Fitting a minibinder to the CID domain of C11C11.01

How does a small protein cover greasy side chains without stranding the charges beside them? That is the problem on the CID domain of the uncharacterized Schizosaccharomyces pombe protein C11C11.01. Its mostly helical site mixes aromatic and aliphatic groups with lysines, acids and asparagines, which give up water at a cost unless they find new partners.

The target sequence: LTKLDRAKLEWLIQGLNCEKGSIGNLLCFAVEHVNNHVEITDAFLKEFFNDQPTDDTKVYDDDYINERGEKKLSLIYLMNDILFNGISGTSLVWRYRFSFEPHVERLLDDLYLFSKRLGGRIKEDIFCKKVVKVIEVWKTWIAFQEETLERAWRNFSGNT

The starting 79-residue minibinder: MKRVSREELIRKLEEALAKGPDLSEIAKVLGVEPGKNYPDPRDDGPSAYISVDLESGSVIVLRDREQAEALLEFLKRRR

In silico complex, binder last:
């Protein structure tokens, strides 16, 4: 990526939310810059795991936790859209699957542990239901190893 | 779909988005056949999609109006 492209990527990641238009903008960037799939995946992971406030005046309150939850969901929805674009098989976008694959178990485990920090059972259930829908789609695509997806599905679905 | 210039794709997306809200109008204006049965985890229903050839040689898949609007915005900002 050029210096200008890195600035655009950071701007798009910082503005990312769960609205389809926001995700679509970053999707377009990722598709156009597929030759840099490793660097883009690294930027994704950096934001996904950036849970600690960078400002000492910010605390882990309910508002911050909710914002992180929405960011994590927005990133997972982006990843889902990138993976679907790769399934079409008409460009090099399938390379993103290989750059994400070493991290998918860690991503899903983090989402599960994060869900326990949401302030209430209703919020937890909504979050987990959304993640379950993504996992089920990935199972249908055989996007990642079956064992990894099945374990995550059991966690989020709540085995009781 | 025949590959078209960035400027012509912008025009076609603007035309399609002005005529109606859904993917079928976008597919018609772009001259592509929609794919079927791509589930979107954000929605409950089955999703149609279209594949759009970009001038760069990349292909992007659009599933709804919001993604088509995002592509249009992306193309206009590309400098």
């Amino acid at each position: 990526l050029t210096k200008l492209d890195r600035a655009k990527l950071e701007w798009l990641i910082q503005g990312l939310n769960c609205e389809k238009g926001s995700i679509g903008n970053l999707l377009c960037f990722a598709v156009e810059h597929v030759n840099n799939h490793v660097e883009i995946t690294d930027a994704f992971l950096k934001e996904f795991f950036n849970d600690q406030p960078t400002d000492d005046t910010k605390v882990y309150d309910d508002d911050y936790i909710n914002e992180r939850g929405e960011k994590k969901l927005s990133l997972i929805y982006l990843m889902n859209d990138i993976l679907f674009n790769g399934i079409s098989g008409t460009s090099l976008v399938w390379r993103y699957r290989f750059s994400f694959e070493p991290h998918v178990e860690r991503l899903l485990d983090d989402l599960y542990l994060f869900s326990k920090r949401l302030g209430g059972r209703i919020k937890e259930d909504i979050f987990c239901k959304k993640v379950v829908k993504v996992i089920e789609v990935w199972k249908t695509w055989i996007a990642f190893q079956e064992e990894t997806l099945e374990r995550a599905w059991r966690n989020f679905s709540g085995n009781t | 779909m025949k590959r078209v210039s960035r400027e012509e794709l912008i025009r076609k997306l603007e035309e399609a988005l002005a005529k109606g809200p859904d993917l079928s109008e976008i597919a018609k204006v772009l001259g592509v056949e929609p794919g079927k049965n791509y589930p979107d985890p954000r929605d409950d229903g089955p999703s149609a999609y279209i594949s759009v050839d970009l001038e760069s040689g990349s292909v992007i898949v659009l599933r709804d109006r919001e993604q088509a609007e995002a592509l249009l915005e992306f193309l206009k900002r590309r400098r």

Every structure and binding verdict here comes from computation, with no experimental measurement behind it. Each candidate is compared with the parent, the best design so far. Target residues are always labelled as such; all other residues, and all mutations, belong to the binder.

Problem: What happens with Y38P in a loop, A48T in strand 2 and S58K in strand 3?

Solution: The candidate ranks higher and becomes the parent. Ser58 rests against target Val31; the longer lysine keeps that contact, reaches target Val34 and hydrogen bonds to the backbone of target Glu32. Pro38 meets target Phe84 and Trp141 as the tyrosine does, position 48 stays off the interface, and Arg42 leaves target Lys20. Lysine's reach plausibly helps, though it is not tested alone.

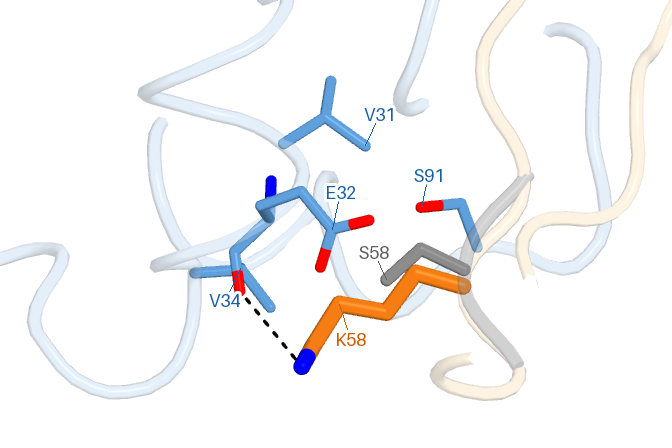
S58K beside target Val31, Glu32, Val34 and Ser91, with the old side chain gray, the new one orange and target residues blue. Dashes in these pictures mark polar contacts in a single prediction; the text follows the consensus of the predictions, so the two can differ.

Problem: How do the loop mutations K2E and V32L fare with S51E in strand 2?

Solution: They rank about level with the parent, which stays. Unlike the serine, Glu51 reaches target Thr90, while positions 2 and 32 have no lasting partner. Elsewhere Val59 also meets that threonine, and Asn37 replaces Pro38 against target Phe84, all without a clear net benefit.

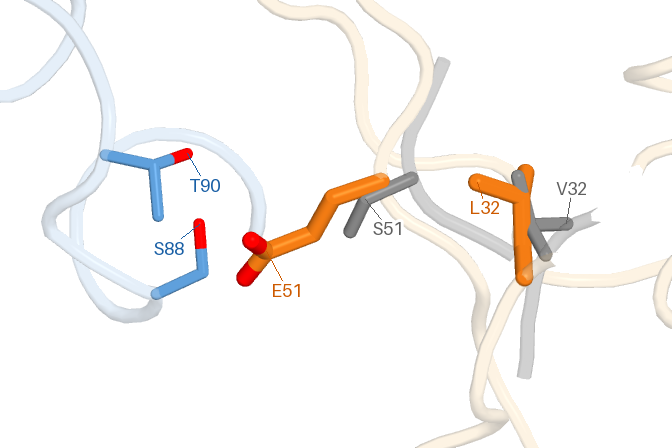
S51E and V32L, shown with target Ser88 and Thr90.

Problem: What comes of R42Y and S56R in loops, plus V61K in strand 3?

Solution: The ranking hardly moves, and the parent is retained. Tyr42 lies against target Lys20, Ile23 and Tyr77 but gives up arginine's salt bridge to target Asp81. Arg56 loses serine's hydrogen bond to target Glu32. Lys61 preserves valine's contacts and adds a hydrogen bond to the backbone of target Phe84. With other salt bridges also shifting, gains and losses may cancel.

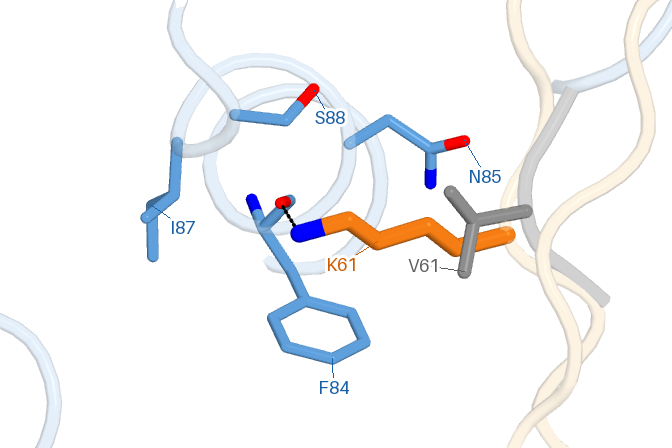
V61K beside target Phe84, Asn85, Ile87 and Ser88.

Problem: What if the loop mutation R42E accompanies E66W and A70T in helix 3?

Solution: This candidate underperforms in silico and is dropped. It has no reliable placement, so only the parent's contacts offer clues. Glu42 would put an acid where arginine pairs with target Asp81. Tryptophan replaces a glutamate beside target Lys20, and threonine adds a branch where alanine fits against target Gly24 and Asn25. Repulsion or crowding could be responsible.

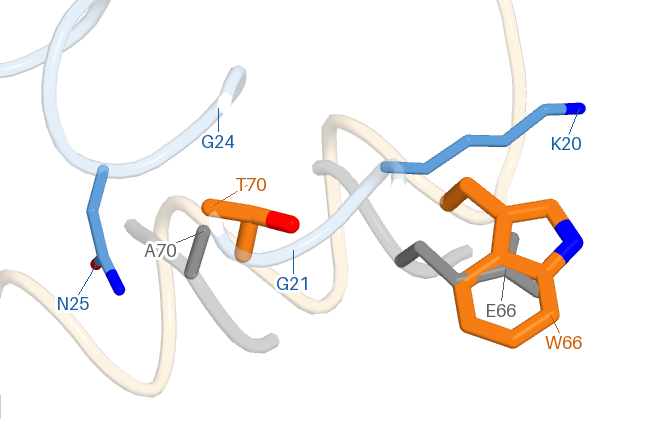
A70T and E66W with target Lys20, Gly21, Gly24 and Asn25.

Problem: Where do the loop mutations G20A and V32L, with F74L in helix 3, leave the design?

Solution: It ranks lower, so the parent stands. Phe74 spans target Cys28, Phe29 and Glu32, whereas leucine reaches only the cysteine. Ser56 also loses its hydrogen bond, and Pro38 leaves target Trp141, although some contacts form elsewhere. Since positions 20 and 32 sit off the interface, losing the broad ring is the likeliest cause.

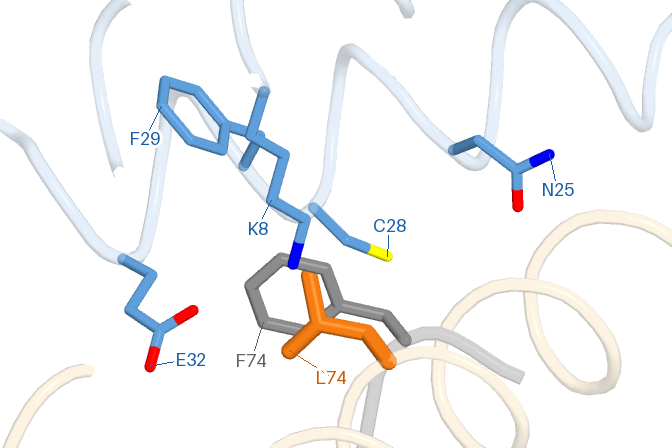
F74L among target Lys8, Asn25, Cys28, Phe29 and Glu32.

Problem: How does the binder take P38R in a loop, L62Y in strand 3 and A70R in helix 3?

Solution: It ranks far lower and is discarded. Its position on the target is uncertain. In the parent, Pro38 touches target Phe84 and Trp141, Leu62 has no steady partner, and Ala70 sits against target Gly24 and Asn25. Arginine may be too large for alanine's spot, but any of the three could contribute.

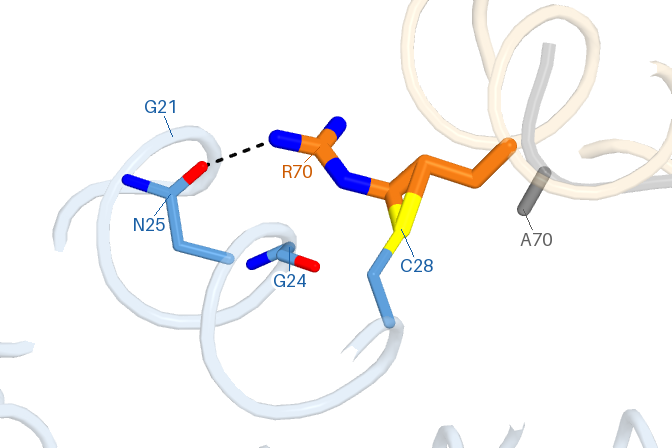
A70R near target Gly21, Gly24, Asn25 and Cys28, with the old binder overlaid on the new pose.

Problem: What follows from P41I in a loop, I60S in strand 3 and Q67Y in helix 3?

Solution: The trio underperforms in silico by a wide margin and is not kept. No trustworthy complex emerges. The parent nestles Pro41 among target Asn80, Lys133 and Val134, lays Ile60 on target Cys28 and Val31, and hydrogen bonds Gln67 to target Asp81. The mutations may disturb loop shape, hydrophobic cover and polar pairing at once.

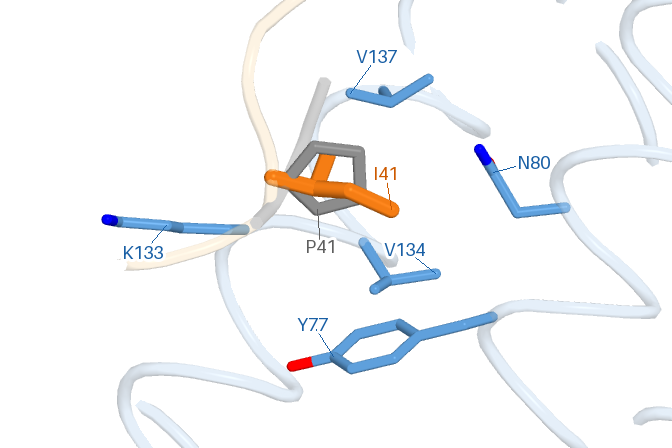
P41I among target Tyr77, Asn80, Lys133, Val134 and Val137.

Problem: What about L54K in strand 2, V59W in strand 3 and E66N in helix 3?

Solution: The result ranks far lower, leaving the parent in place. Its binding geometry is unresolved. The parent's Leu54 leans on target Glu32 and its Glu66 on target Lys20, while Val59 grazes target Val31, Asn85, Thr90 and Ser91. Tryptophan might overfill that space, though the charge changes could matter too.

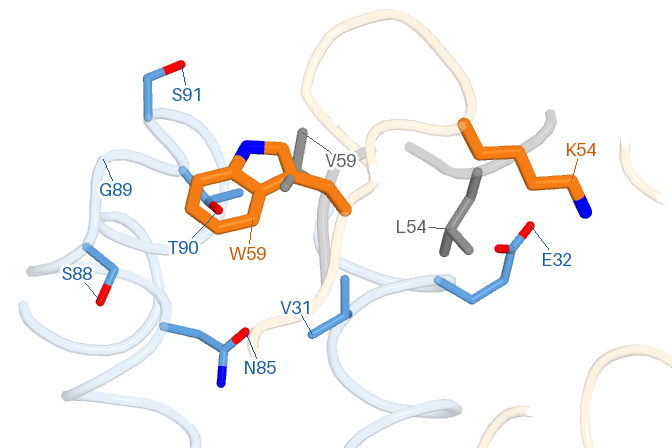
V59W and L54K with target Val31, Glu32, Asn85, Thr90 and Ser91.

Problem: What does the loop mutation D64N do alone?

Solution: It ranks slightly higher and is carried forward. Asp64 forms a salt bridge with target Lys20, which the neutral asparagine only brushes. The contacts do not explain the gain, but they suggest this ion pair is dispensable.

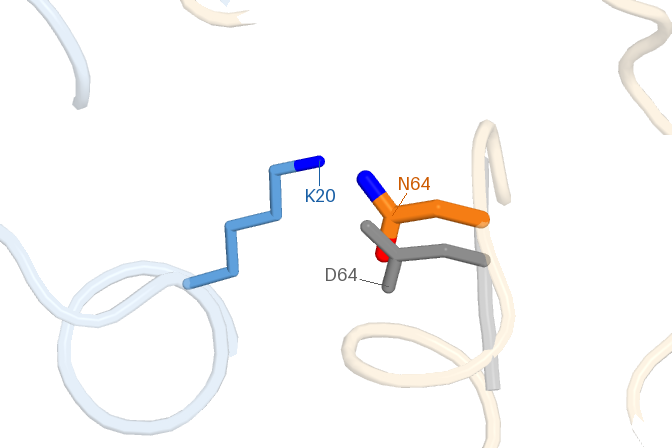
D64N beside target Lys20.

Problem: And the loop mutation R42Y by itself?

Solution: It roughly ties with the parent, so Arg42 stays. Both side chains lie against target Tyr77. Tyrosine trades the salt bridge with target Asp81 for a hydrogen bond and adds contact with target Lys20. Either donor apparently serves the acid.

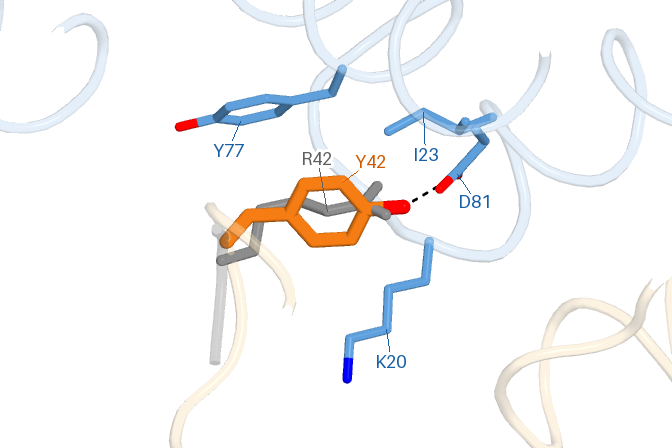
R42Y with target Lys20, Ile23, Tyr77 and Asp81.

Problem: How do L54K in strand 2, I60V in strand 3 and F74L in helix 3 combine?

Solution: Together they rank far lower and are set aside. The candidate cannot be placed with confidence. In the parent, Leu54 skims target Glu32, while Ile60 and Phe74 converge on target Cys28. Shrinking both probably thins the cover on that patch, though L54K also appears in an earlier steep drop.

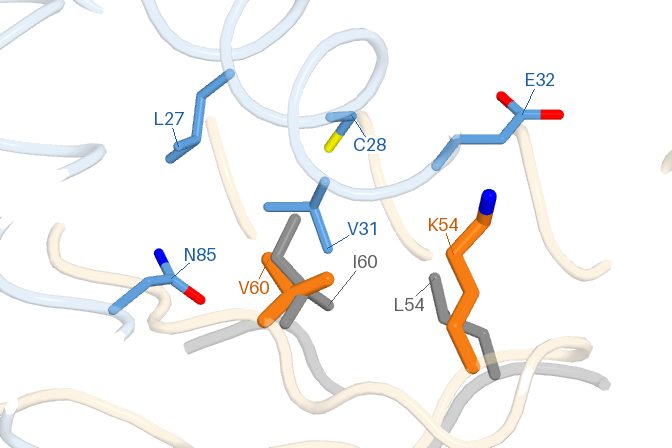
I60V and L54K near target Leu27, Cys28, Val31, Glu32 and Asn85.

Problem: What is the effect of K12R in helix 1, S51E in strand 2 and N64F in a loop?

Solution: The candidate outperforms the parent in silico and replaces it. Phe64 settles against target Lys20, which asparagine only brushes, and a ring can suit lysine's hydrocarbon stem. Position 12 is off the interface, and Glu51 only grazes target Ser88 and Thr90. N64F is thus the likeliest contributor, though it is not isolated.

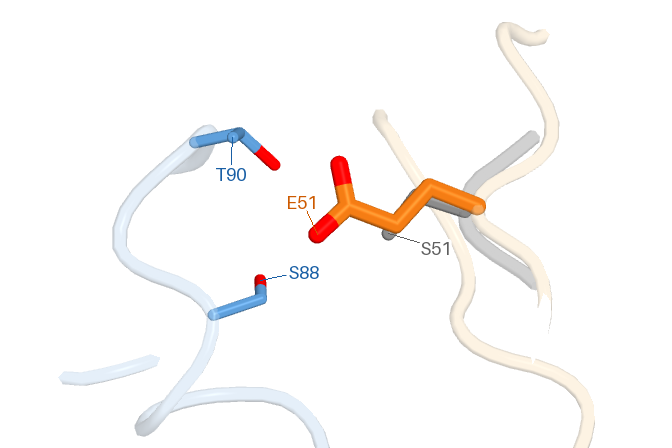
S51E beside target Ser88 and Thr90.

Problem: Where do the loop mutations D40L and S56H land with V59L in strand 3?

Solution: They rank far lower, and none is kept. Leu40 removes an acid near target Asp81, and Leu59 makes firmer contact with target Thr90 and Ser91. However, His56 loses serine's hydrogen bond to target Glu32, Arg42 loses its salt bridge, and Pro41 leaves target Lys133. These losses may outweigh the added packing.

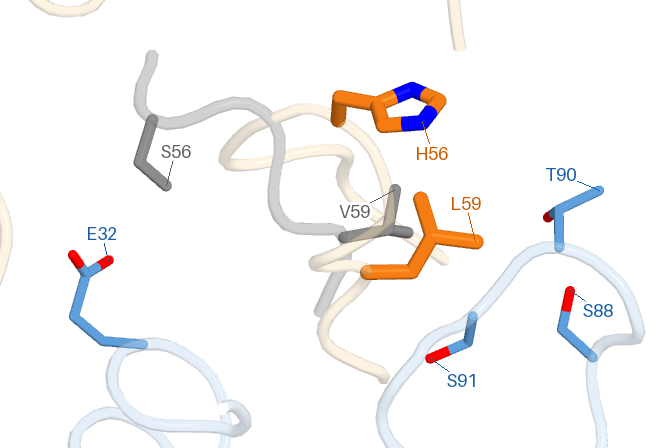
V59L and S56H with target Glu32, Ser88, Thr90 and Ser91.

Problem: What do G20A in a loop, V29E in helix 2 and R78S in helix 3 bring?

Solution: This set ranks higher and forms the new parent. Ser78 gives up arginine's salt bridge with target Glu32, and positions 20 and 29 make no lasting contact. Asp40 gains a hydrogen bond to target Asn80, but the mutated residues' own contacts leave the improvement unexplained.

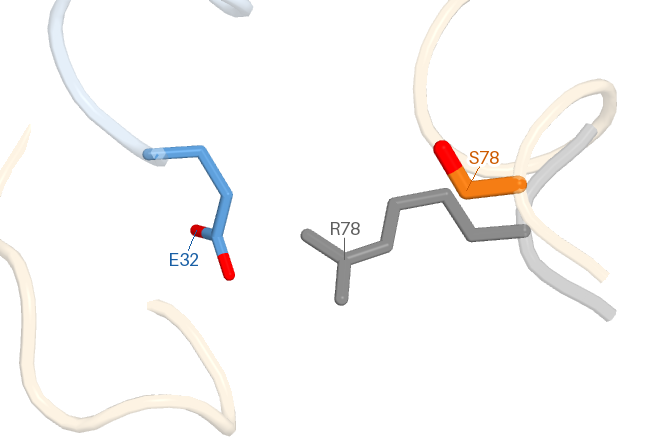
R78S with target Glu32.

Problem: How does the design respond to L23I and I26V in helix 2, plus N37A in strand 1?

Solution: It outperforms the parent in silico, and all three are adopted. Ala37 sits against target Phe84, which asparagine merely skims; a methyl group may suit that ring better than an amide. Tyr49 gains target Ile87 and Leu54 gains target Glu32, while Pro41 leaves target Tyr77. The helix mutations lie off the interface but could act through the fold.

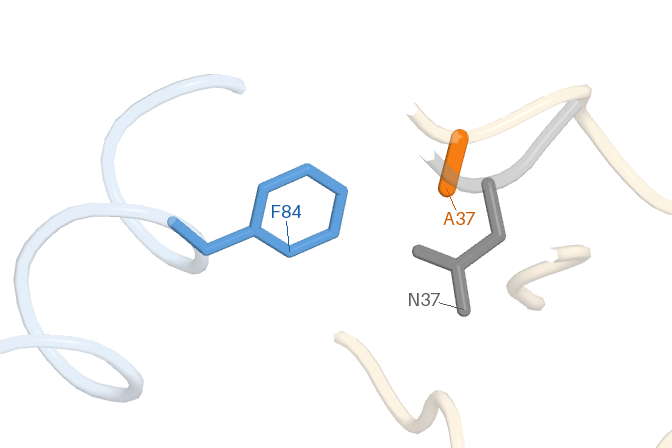
N37A beside target Phe84.

Problem: What results from R12K in helix 1, R42Y in a loop and K58A in strand 3?

Solution: The candidate ranks lower, and the parent holds. Ala58 touches target Val31 but loses lysine's contacts with target Glu32 and Val34, including the backbone hydrogen bond. Tyr42 again hydrogen bonds to target Asp81, nearby loop contacts shift, and position 12 stays off the interface. Because R42Y alone is neutral in an earlier parent, K58A is the main suspect.

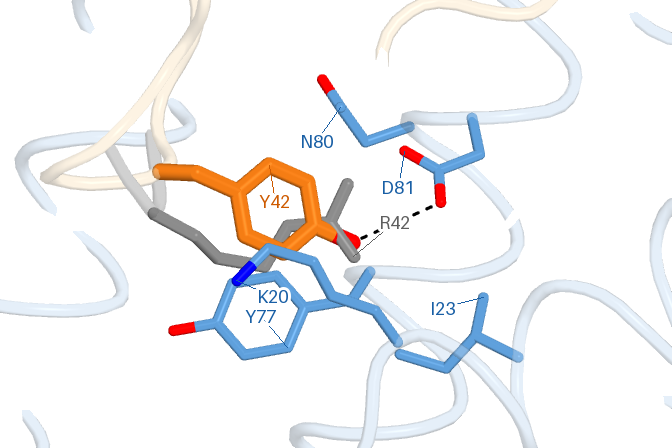
R42Y among target Lys20, Ile23, Tyr77, Asn80 and Asp81.

The best design overall carries K12R, G20A, L23I, I26V, V29E, N37A, Y38P, A48T, S51E, S58K, D64F (by way of asparagine) and R78S. It ranks far higher than the start, and its interface is confidently predicted.

Its sequence: MKRVSREELIRRLEEALAKAPDISEVAKELGVEPGKAPPDPRDDGPSTYIEVDLESGKVIVLRFREQAEALLEFLKRSR

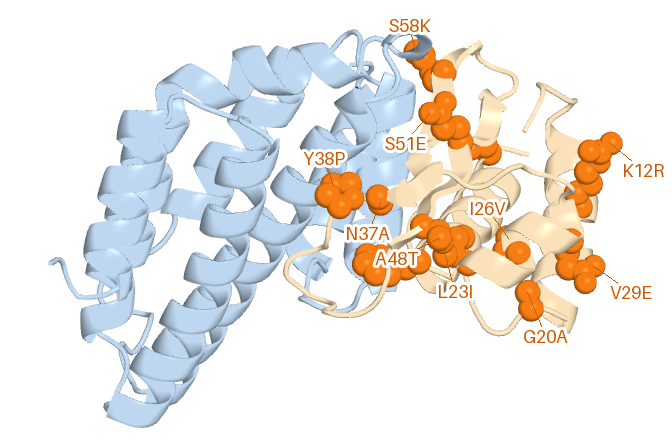
The final complex, with the target pale blue, the binder pale orange and side chains that differ from the start as orange spheres.

So what does this target want? The predictions favor nonpolar cover on two patches. Ile60, Leu71 and the ring of Phe74 cover the area around target Cys28, while Ala37, Pro38, Tyr49 and Val61 surround target Phe84. They also favor keeping Pro41 against target Val134 and Val137, a small Ala70 against target Gly24, and an aromatic Phe64 against target Lys20.

Among polar contacts, the higher-ranked designs keep a long donor at position 58 for the backbone of target Glu32, with Ser56 bonding to the same residue. Position 42 supplies a partner for target Asp81, and arginine and tyrosine do about equally well. Salt bridges from positions 64 and 78 appear unnecessary for predicted binding.

The predictions argue against shrinking positions 58, 60 or 74, enlarging 59 or 70, or placing an acid at 42. Most of these lessons come from grouped mutations, so each remains an inference about which side chain matters.